# Reading a Nanobody Interface, One Substitution at a Time

The target is BN685_00032, a UPF0102 family protein from Eubacteriales.

Target sequence: MINQRQELGKEGEDFATNYLQKLGYEIIDRNFECKQGEIDIIAKDKNEYVFIEVKTRQNFHYGMPCEAVDERKQKHIWNATRYYIYSHKLEDQYIRIDVIEIYKRKNRFYLHHIKQIK

The binder is a nanobody, a single antibody domain that makes contact mostly through its CDR loops. Residues are numbered sequentially along each chain, not by an antibody scheme.

Starting binder sequence: QVQLVESGGGLAKPGGSLRLSCVATGTDLRFYDAGWYRQAPGKDRELVAEISRDGDIDYADSVKGRFTISRDDAKNAVYLQMSDLKSEDTAVYYCNIAPDADEDYPNLMVSYWGQGTRVTVSS

This is the structural model for those sequences.
Amino acid sequence: MINQRQELGKEGEDFATNYLQKLGYEIIDRNFECKQGEIDIIAKDKNEYVFIEVKTRQNFHYGMPCEAVDERKQKHIWNATRYYIYSHKLEDQYIRIDVIEIYKRKNRFYLHHIKQIK
Amino acid sequence: QVQLVESGGGLAKPGGSLRLSCVATGTDLRFYDAGWYRQAPGKDRELVAEISRDGDIDYADSVKGRFTISRDDAKNAVYLQMSDLKSEDTAVYYCNIAPDADEDYPNLMVSYWGQGTRVTVSS
């Protein structure tokens, strides 16, 4: 049973997926999980494999970009990405980690695509 | 590729003035609402001022009468004139744009943000 928070997060991932497809990205996988962490969307942008975290925020005040506050989360994304690269033999490929933030303001949803964090 | 580049931050004394600029490239600003936001260390990011593509302006209560937002669509730029600066205005200031509608995603507005420009107000 999907609770209200899980349902909202899934809607945000669907928005992000559709956005990426319209940009011409190839969607390779979604909701990859391992012991090291999770990757919400794995895609290919031309010659780059892109590992994407989708953040859905209910409060606008917390929905703006702030990379310094989320250092612990960045370690989990990198660890899961390294595991995926190893397990799928992508060590020789160009890779990138992106964040897509989805936030609500004035009853509208906004998407902010942060390419290549750090 | 849409990019926003902020400039004009720096050091100021209380009561002083600064002018922030945000230049957009890779898109036409005429189709966007624009705004300035700020975030001080350890605090939430907050709206400072916004200006719609039709010219409607809104300010946070804390800056009313001291800050003026404007846009120059011919130069693809958004400005924030800051006057009577106070120590609580110390923050990183971010430029933001977003369309007021998207025909492909009527409930989802793709927004763009700059990397920020630092403003420090100290005696």

Structures and outcomes alike are computed, not measured; nothing here is an experimental finding.

The site on the target combines a helix (F15, N18, Y19, K22), strands (Y103, R105 and R108 to H112) and loops around F60 to P65 and K106. It is greasy in places and strongly basic in others. In the starting model, the binder's CDR3 covers much of it. Binder L108 sits among F15, F109, Y110 and L111, V110 rests against Y19, and M109 and S111 form backbone hydrogen bonds with the strand. From CDR2, E50 forms salt bridges with R105 and K106.

Each round below tests a change to the best design so far.

## 1. A34M + Y105D

Q: Is the interaction with the target likely to be reinforced by A34M + Y105D?

A: No, it is likely undermined; the variant is predicted to bind worse. A34, in CDR1, has no steady target contact, while Y105, in CDR3, lies against target K22. The variant has no reliable modelled pose, so its contacts can't be read. An acid near a lysine could look attractive on charge alone, so the result stays unexplained. The starting design stands.

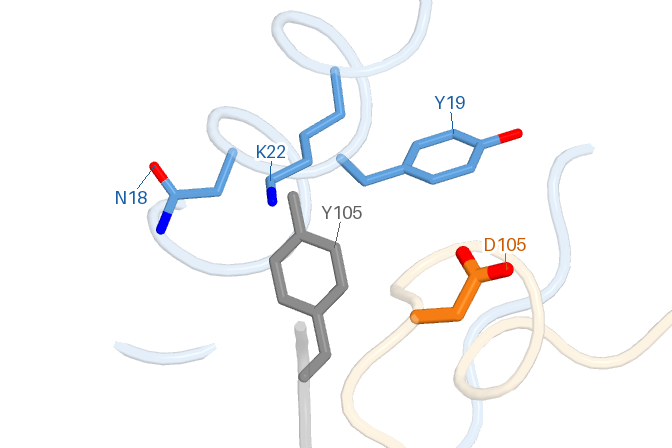
Y105D beside target residues N18, Y19 and K22, with the old side chain in gray, the new one in orange and the target in blue. Each close-up shows one of several predicted models, with close polar atoms joined by dashes; some don't hold up in repeat predictions, and the text doesn't count them.

## 2. Y105F + S111Q

Q: For the Y105F + S111Q variant, which way does binding to the target move?

A: Downward: binding is predicted to deteriorate. In CDR3, Y105 packs against K22, and S111 hydrogen-bonds through its side chain to Y103 and to the backbone of L111, besides pairing backbone to backbone with L111. The model finds no trustworthy placement for the variant. Glutamine is much longer than serine and may not fit the same space, but the two substitutions can't be separated. The starting design stays.

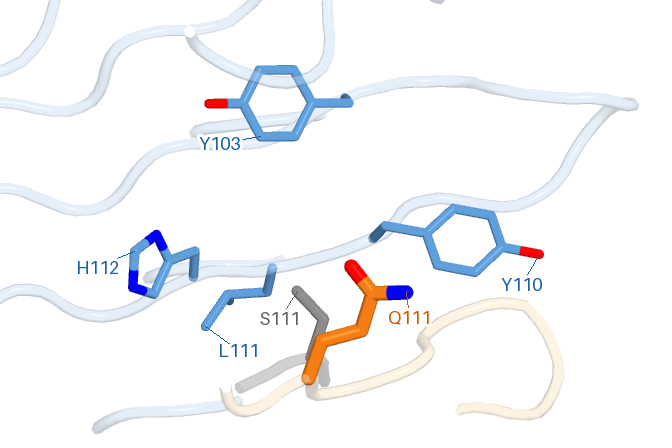
S111Q beside target residues Y103, Y110, L111 and H112.

## 3. Y32H + A101L

Q: Compare the Y32H + A101L variant with the best design so far: which is expected to bind the target more tightly?

A: The variant, by a plain margin in the predictions. Residue 32, in CDR1, has no steady contact before or after. In CDR3, A101 only grazes R108, whereas L101 packs against Y19 and K22, probably because leucine offers more greasy surface. Nearby, D102 gains a salt bridge with K22. S111 loses its side-chain hydrogen bonds, so the gain has a cost. Both substitutions are carried forward.

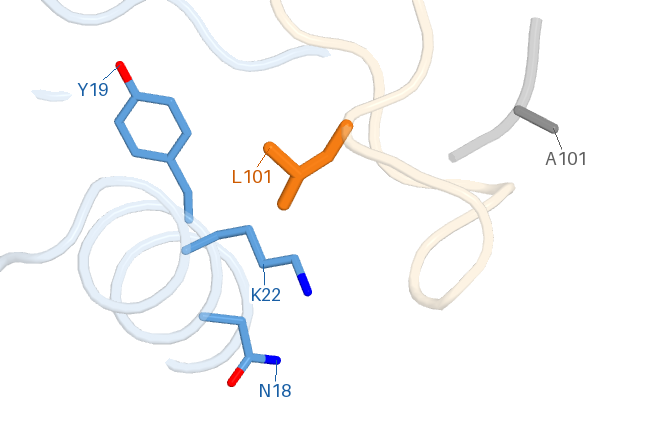
A101L beside target residues N18, Y19 and K22.

## 4. Y105P + V110L

Q: Does Y105P + V110L impair binding of this binder to the target?

A: Yes, severely, according to the predictions. Both positions are in CDR3: Y105 now packs on N18, and V110 on Y19. No dependable pose emerges for the variant, so neither contact can be traced. Proline restricts the backbone and lacks tyrosine's ring, which may contribute, but the pair doesn't reveal which substitution matters more. The round 3 design remains the best.

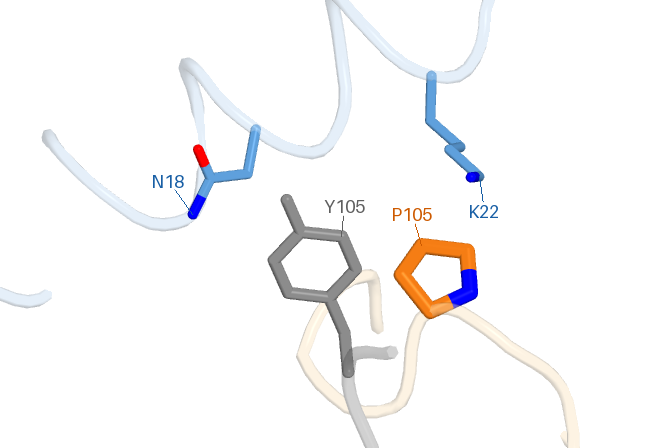
Y105P beside target residues N18 and K22.

## 5. Y105A + V110P

Q: Is the interaction with the target likely to be reinforced by Y105A + V110P?

A: No, it is likely to be badly undermined. The same two CDR3 contacts are at stake, Y105 with N18 and V110 with Y19, and again the variant can't be placed with any certainty. Alanine removes nearly all of tyrosine's contact surface, and proline can't donate a backbone hydrogen bond. Either could hurt, and this round doesn't say which does. The round 3 design is kept.

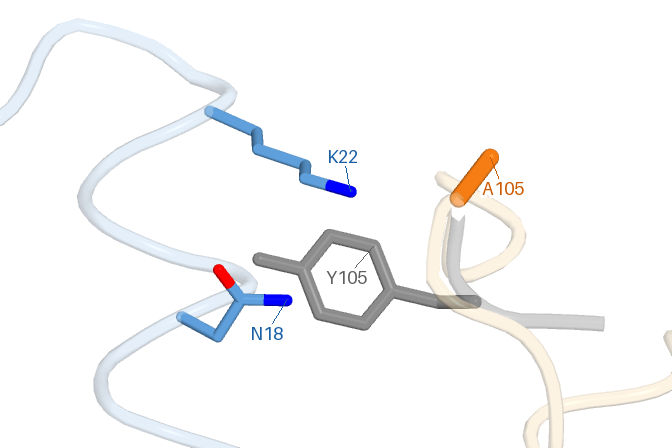
Y105A beside target residues N18 and K22.

## 6. D33V + R53A

Q: For the D33V + R53A variant, what is the direction of any change in binding to the target?

A: Steeply downward, as predicted. D33, in CDR1, lightly touches R108 and Y110; R53, in CDR2, sits near R108 with the same positive charge. The variant lacks a reliable pose. Losing an acid near target arginines would be expected to hurt, while removing R53 might be expected to help, so charge points to D33V without proving it. The round 3 design stays.

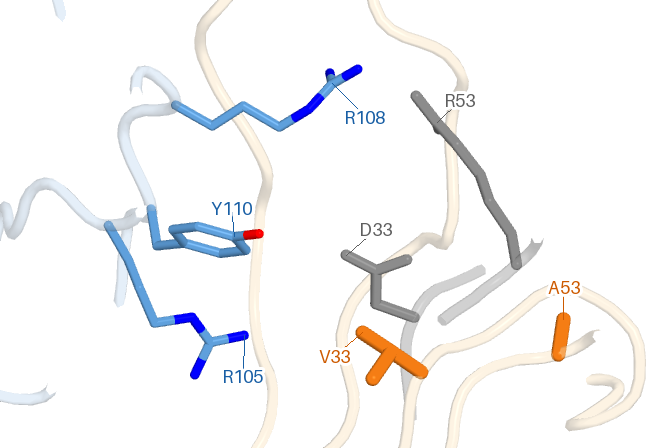
D33V and R53A beside target residues R105, R108 and Y110.

## 7. L108N

Q: Compare the L108N variant with the best design so far: which is predicted to bind the target more tightly?

A: The best design so far, by a wide margin. L108, in CDR3, packs against F15, F109 and L111, a distinctly greasy group. The model gives no firm position for the asparagine variant. The likely reason is polarity: asparagine would put a polar group where the target offers hydrophobic surface. With only one substitution, the predicted loss belongs to it. Leucine stays.

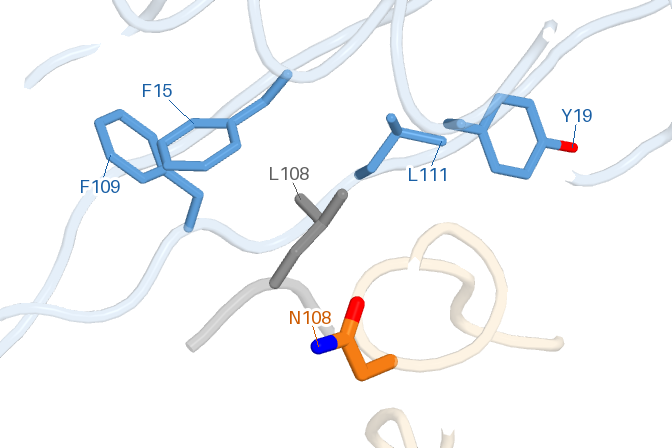
L108N beside target residues F15, Y19, F109 and L111.

## 8. D33E

Q: Does D33E impair binding of this binder to the target?

A: No, it is predicted to improve binding. D33, in CDR1, makes only slight contact with R108 and Y110. E33 forms salt bridges with both R105 and R108, hydrogen-bonds to Y110 and packs against it. Glutamate carries the same charge on a longer side chain, which probably lets it reach more of the target. E33 is carried forward.

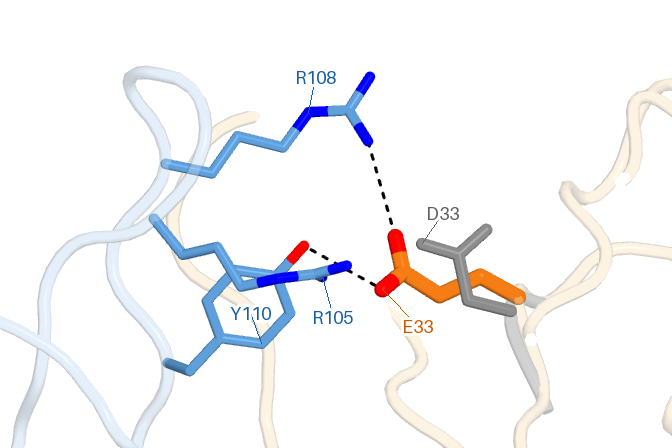
D33E beside target residues R105, R108 and Y110.

## 9. L108N, on the new background

Q: Is the interaction with the target likely to be reinforced by L108N now that E33 is in place?

A: No, it is again likely to be strongly undermined. L108 packs on F15 and F109 in this background, and the asparagine variant once more has no pose worth reading. The same inference holds: a polar side chain suits this hydrophobic patch poorly, and the stronger contacts at position 33 don't compensate. The round 8 design remains the best.

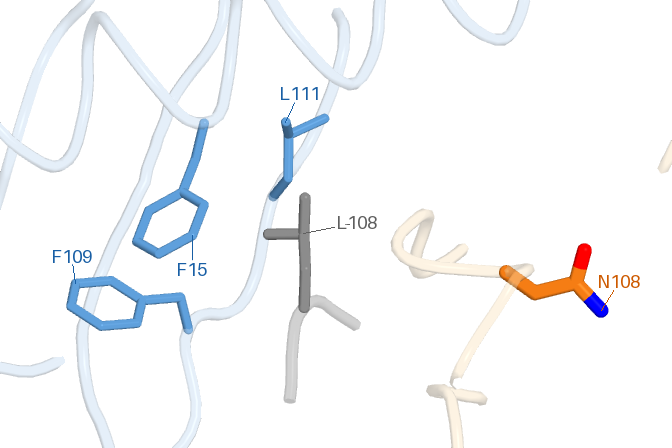
L108N beside target residues F15, F109 and L111.

## 10. E33R + N107F

Q: For the E33R + N107F variant, which way is binding to the target expected to shift?

A: Sharply downward. E33 bridges to R105 and R108 and contacts Y110; N107, in CDR3, packs on R108 and pairs backbone to backbone with F109. The variant's placement is too uncertain to interpret. Arginine at 33 would set positive charge against positive charge, a plausible cause, though N107F may share the blame. The round 8 design stays.

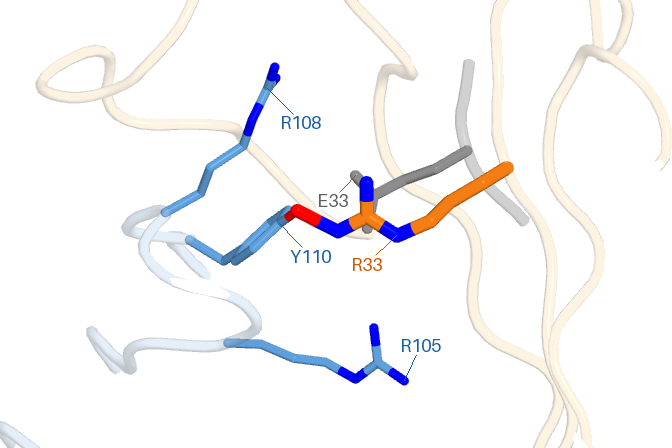
E33R beside target residues R105, R108 and Y110.

## 11. P99K + S111T

Q: Compare the P99K + S111T variant with the best design so far: which is predicted to bind more tightly?

A: The variant, by a plain margin. Both positions are in CDR3. Residue 99 has no steady target contact before or after. T111 keeps the backbone pairing with L111, adds a side-chain hydrogen bond to that residue's backbone and packs on Y110. Threonine's extra methyl group may help with the packing. E33 loses its bridge to R105 but keeps R108. Both substitutions are carried forward.

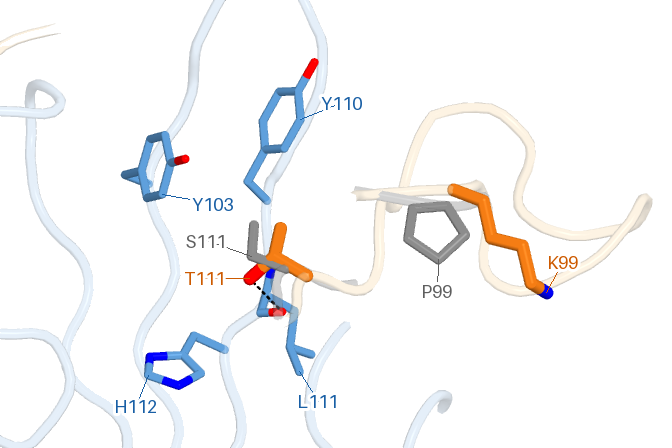
S111T and P99K, with target residues Y103, Y110, L111 and H112.

## 12. E50D + D58T

Q: Does E50D + D58T impair binding of this binder to the target?

A: No; predicted binding is about the same. Both positions are in CDR2. E50 bridges to R105 and K106, while the shorter D50 keeps only R105. D58 merely grazes K106, and T58 has no steady contact. E33 regains its bridge to R105, which may offset some of the loss. The round 11 design is retained.

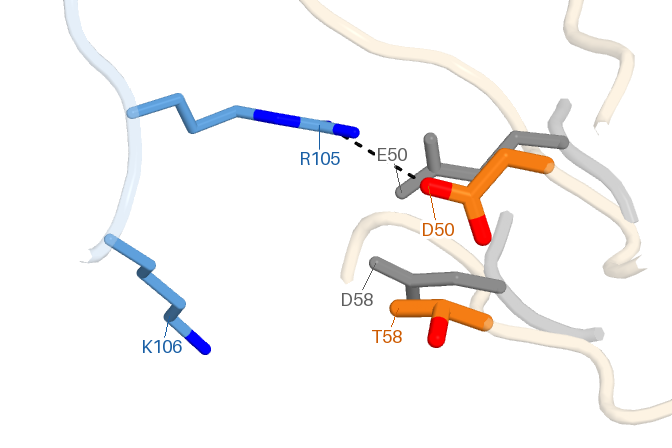
E50D and D58T beside target residues R105 and K106.

## 13. S52T

Q: Is the interaction with the target likely to be reinforced by S52T?

A: No, it is likely left as is. Residue 52, in CDR2, has no steady target contact as serine or threonine, which fits a flat prediction. The one difference is at framework W113, which no longer packs on P65. The round 11 design stays.

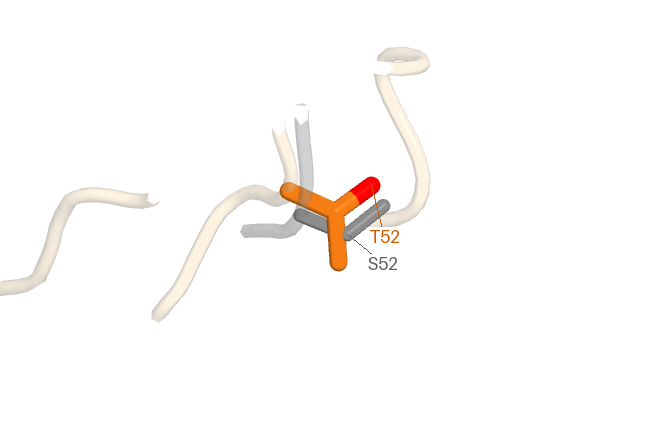
S52T in CDR2, with no target residue close enough to be drawn.

## 14. L108M + T111L

Q: For the L108M + T111L variant, what happens to binding to the target?

A: It is predicted to weaken. In CDR3, M108 keeps F15 but loses F109 and L111. L111 of the binder packs on target Y103, Y110, L111 and H112 and keeps the backbone pairing, but leucine can't make threonine's side-chain hydrogen bond. More greasy contact at 111 evidently doesn't rescue the pair, and the separate effects remain unknown. The round 11 design stays.

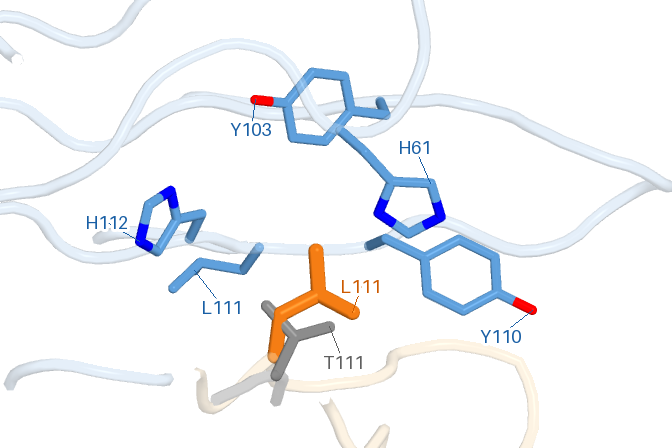
T111L beside target residues H61, Y103, Y110, L111 and H112.

## 15. E33D

Q: Compare the E33D variant with the best design so far: which is predicted to bind the target more tightly?

A: Neither; they look equivalent. In CDR1, D33 keeps the salt bridge with R108 but gives up the hydrogen bond to Y110 and the packing there. Retaining the negative charge may be what matters most here. Glutamate's advantage in round 8 doesn't reappear in this later background. E33 is kept.

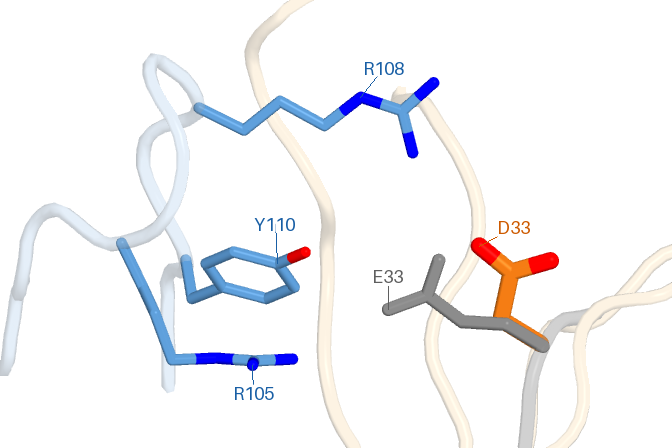
E33D beside target residues R105, R108 and Y110.

## 16. V110M

Q: Does V110M impair binding of this binder to the target?

A: Yes, badly, in the predictions. Yet M110, in CDR3, still packs on Y19, just as V110 does. The visible losses are elsewhere: framework residues R45 and W113 no longer touch P65. Methionine's longer side chain may fit less well, but the contacts don't account for so large a drop. V110 stays.

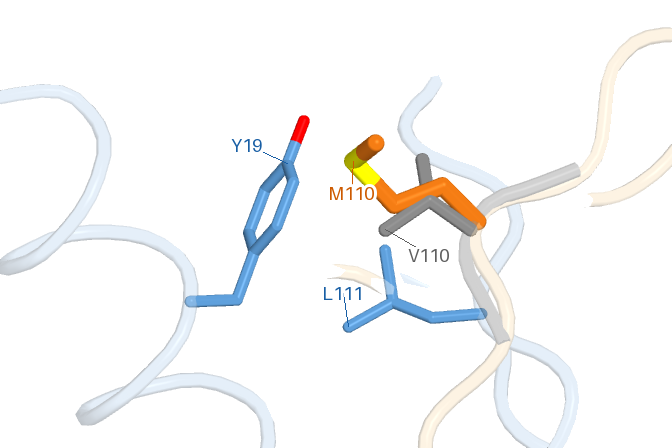
V110M beside target residues Y19 and L111.

## 17. D102T + V110Y

Q: Is the interaction with the target likely to be reinforced by D102T + V110Y?

A: No, it is likely to be heavily undermined. Both positions are in CDR3. T102 still packs on K22 but, having no charge, loses the salt bridge. Y110 of the binder leaves Y19 for L111, H112 and H113, gaining a hydrogen bond to the backbone of H113. Those new contacts don't make up the difference, and the two effects can't be divided. The round 11 design stays.

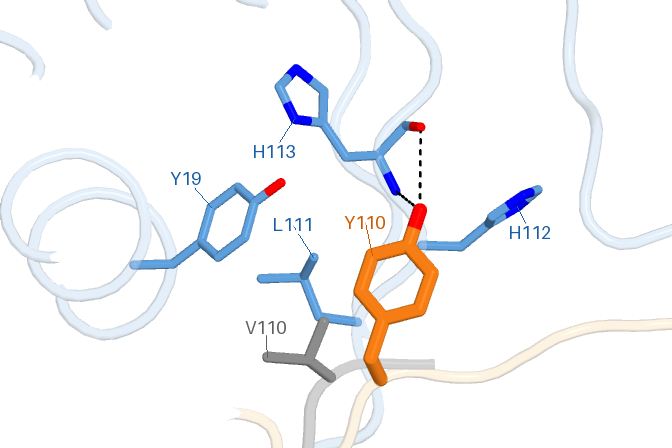
V110Y beside target residues Y19, L111, H112 and H113.

## 18. Y105Q + T111I

Q: For the Y105Q + T111I variant, is there any directional change in binding to the target?

A: None is predicted. In CDR3, Q105 swaps packing on N18 and K22 for a hydrogen bond to N18. I111 loses threonine's side-chain hydrogen bond but packs on F60, Y110 and H112 and keeps the backbone pairing. These gains and losses may roughly cancel. The round 11 design remains the best.

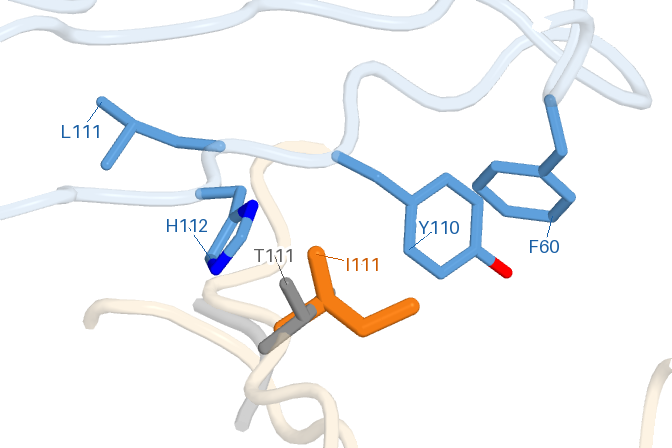
T111I beside target residues F60, Y110, L111 and H112.

## The design that comes out on top

The best design overall is the one from round 11, carrying Y32H, D33E, P99K, A101L and S111T. It is predicted to bind far better than the starting design.

Final binder sequence: QVQLVESGGGLAKPGGSLRLSCVATGTDLRFHEAGWYRQAPGKDRELVAEISRDGDIDYADSVKGRFTISRDDAKNAVYLQMSDLKSEDTAVYYCNIAKDLDEDYPNLMVTYWGQGTRVTVSS

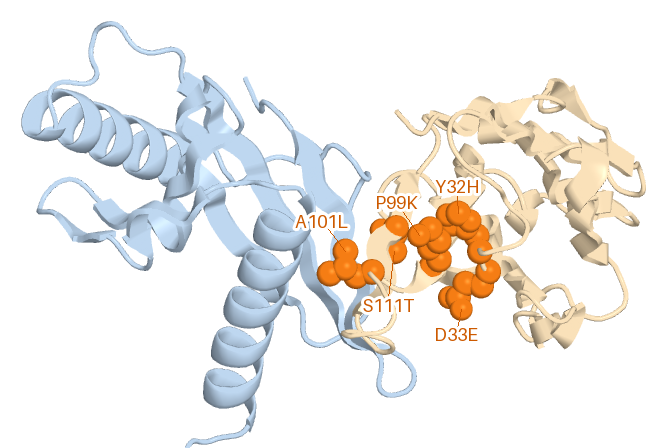
The whole final complex, with the target in pale blue, the binder in pale orange and the side chains that differ from the start as orange spheres.

## What this target wants from a binder

The predictions favor a CDR3 with a hydrophobic core. Position 108 wants leucine against F15, F109 and L111; asparagine fails there twice on its own. Position 110 wants valine beside Y19. Methionine alone is costly, and leucine, proline and tyrosine all appear in poor pairs, so being greasy isn't enough. Leucine at 101 looks useful against Y19 and K22, though it arrived with Y32H.

The basic patches call for acids. Position 33 should stay negative near R105 and R108: glutamate or aspartate can serve, while valine and arginine appear only in failing pairs. An acid at 50 suits R105 and K106, and D102 pairs with K22, though its loss was tested only alongside V110Y.

Position 111 favors a side chain that packs on Y110 while the backbone pairs with L111. Threonine does this well and isoleucine seems tolerable, while glutamine and leucine appear in weaker pairs. Position 105 is less settled: tyrosine is a sound default and glutamine passes in one pair, but no substitution there was tested alone.

Above all, avoid polar groups in the greasy pocket, positive charge facing the arginines, and any casual change at V110.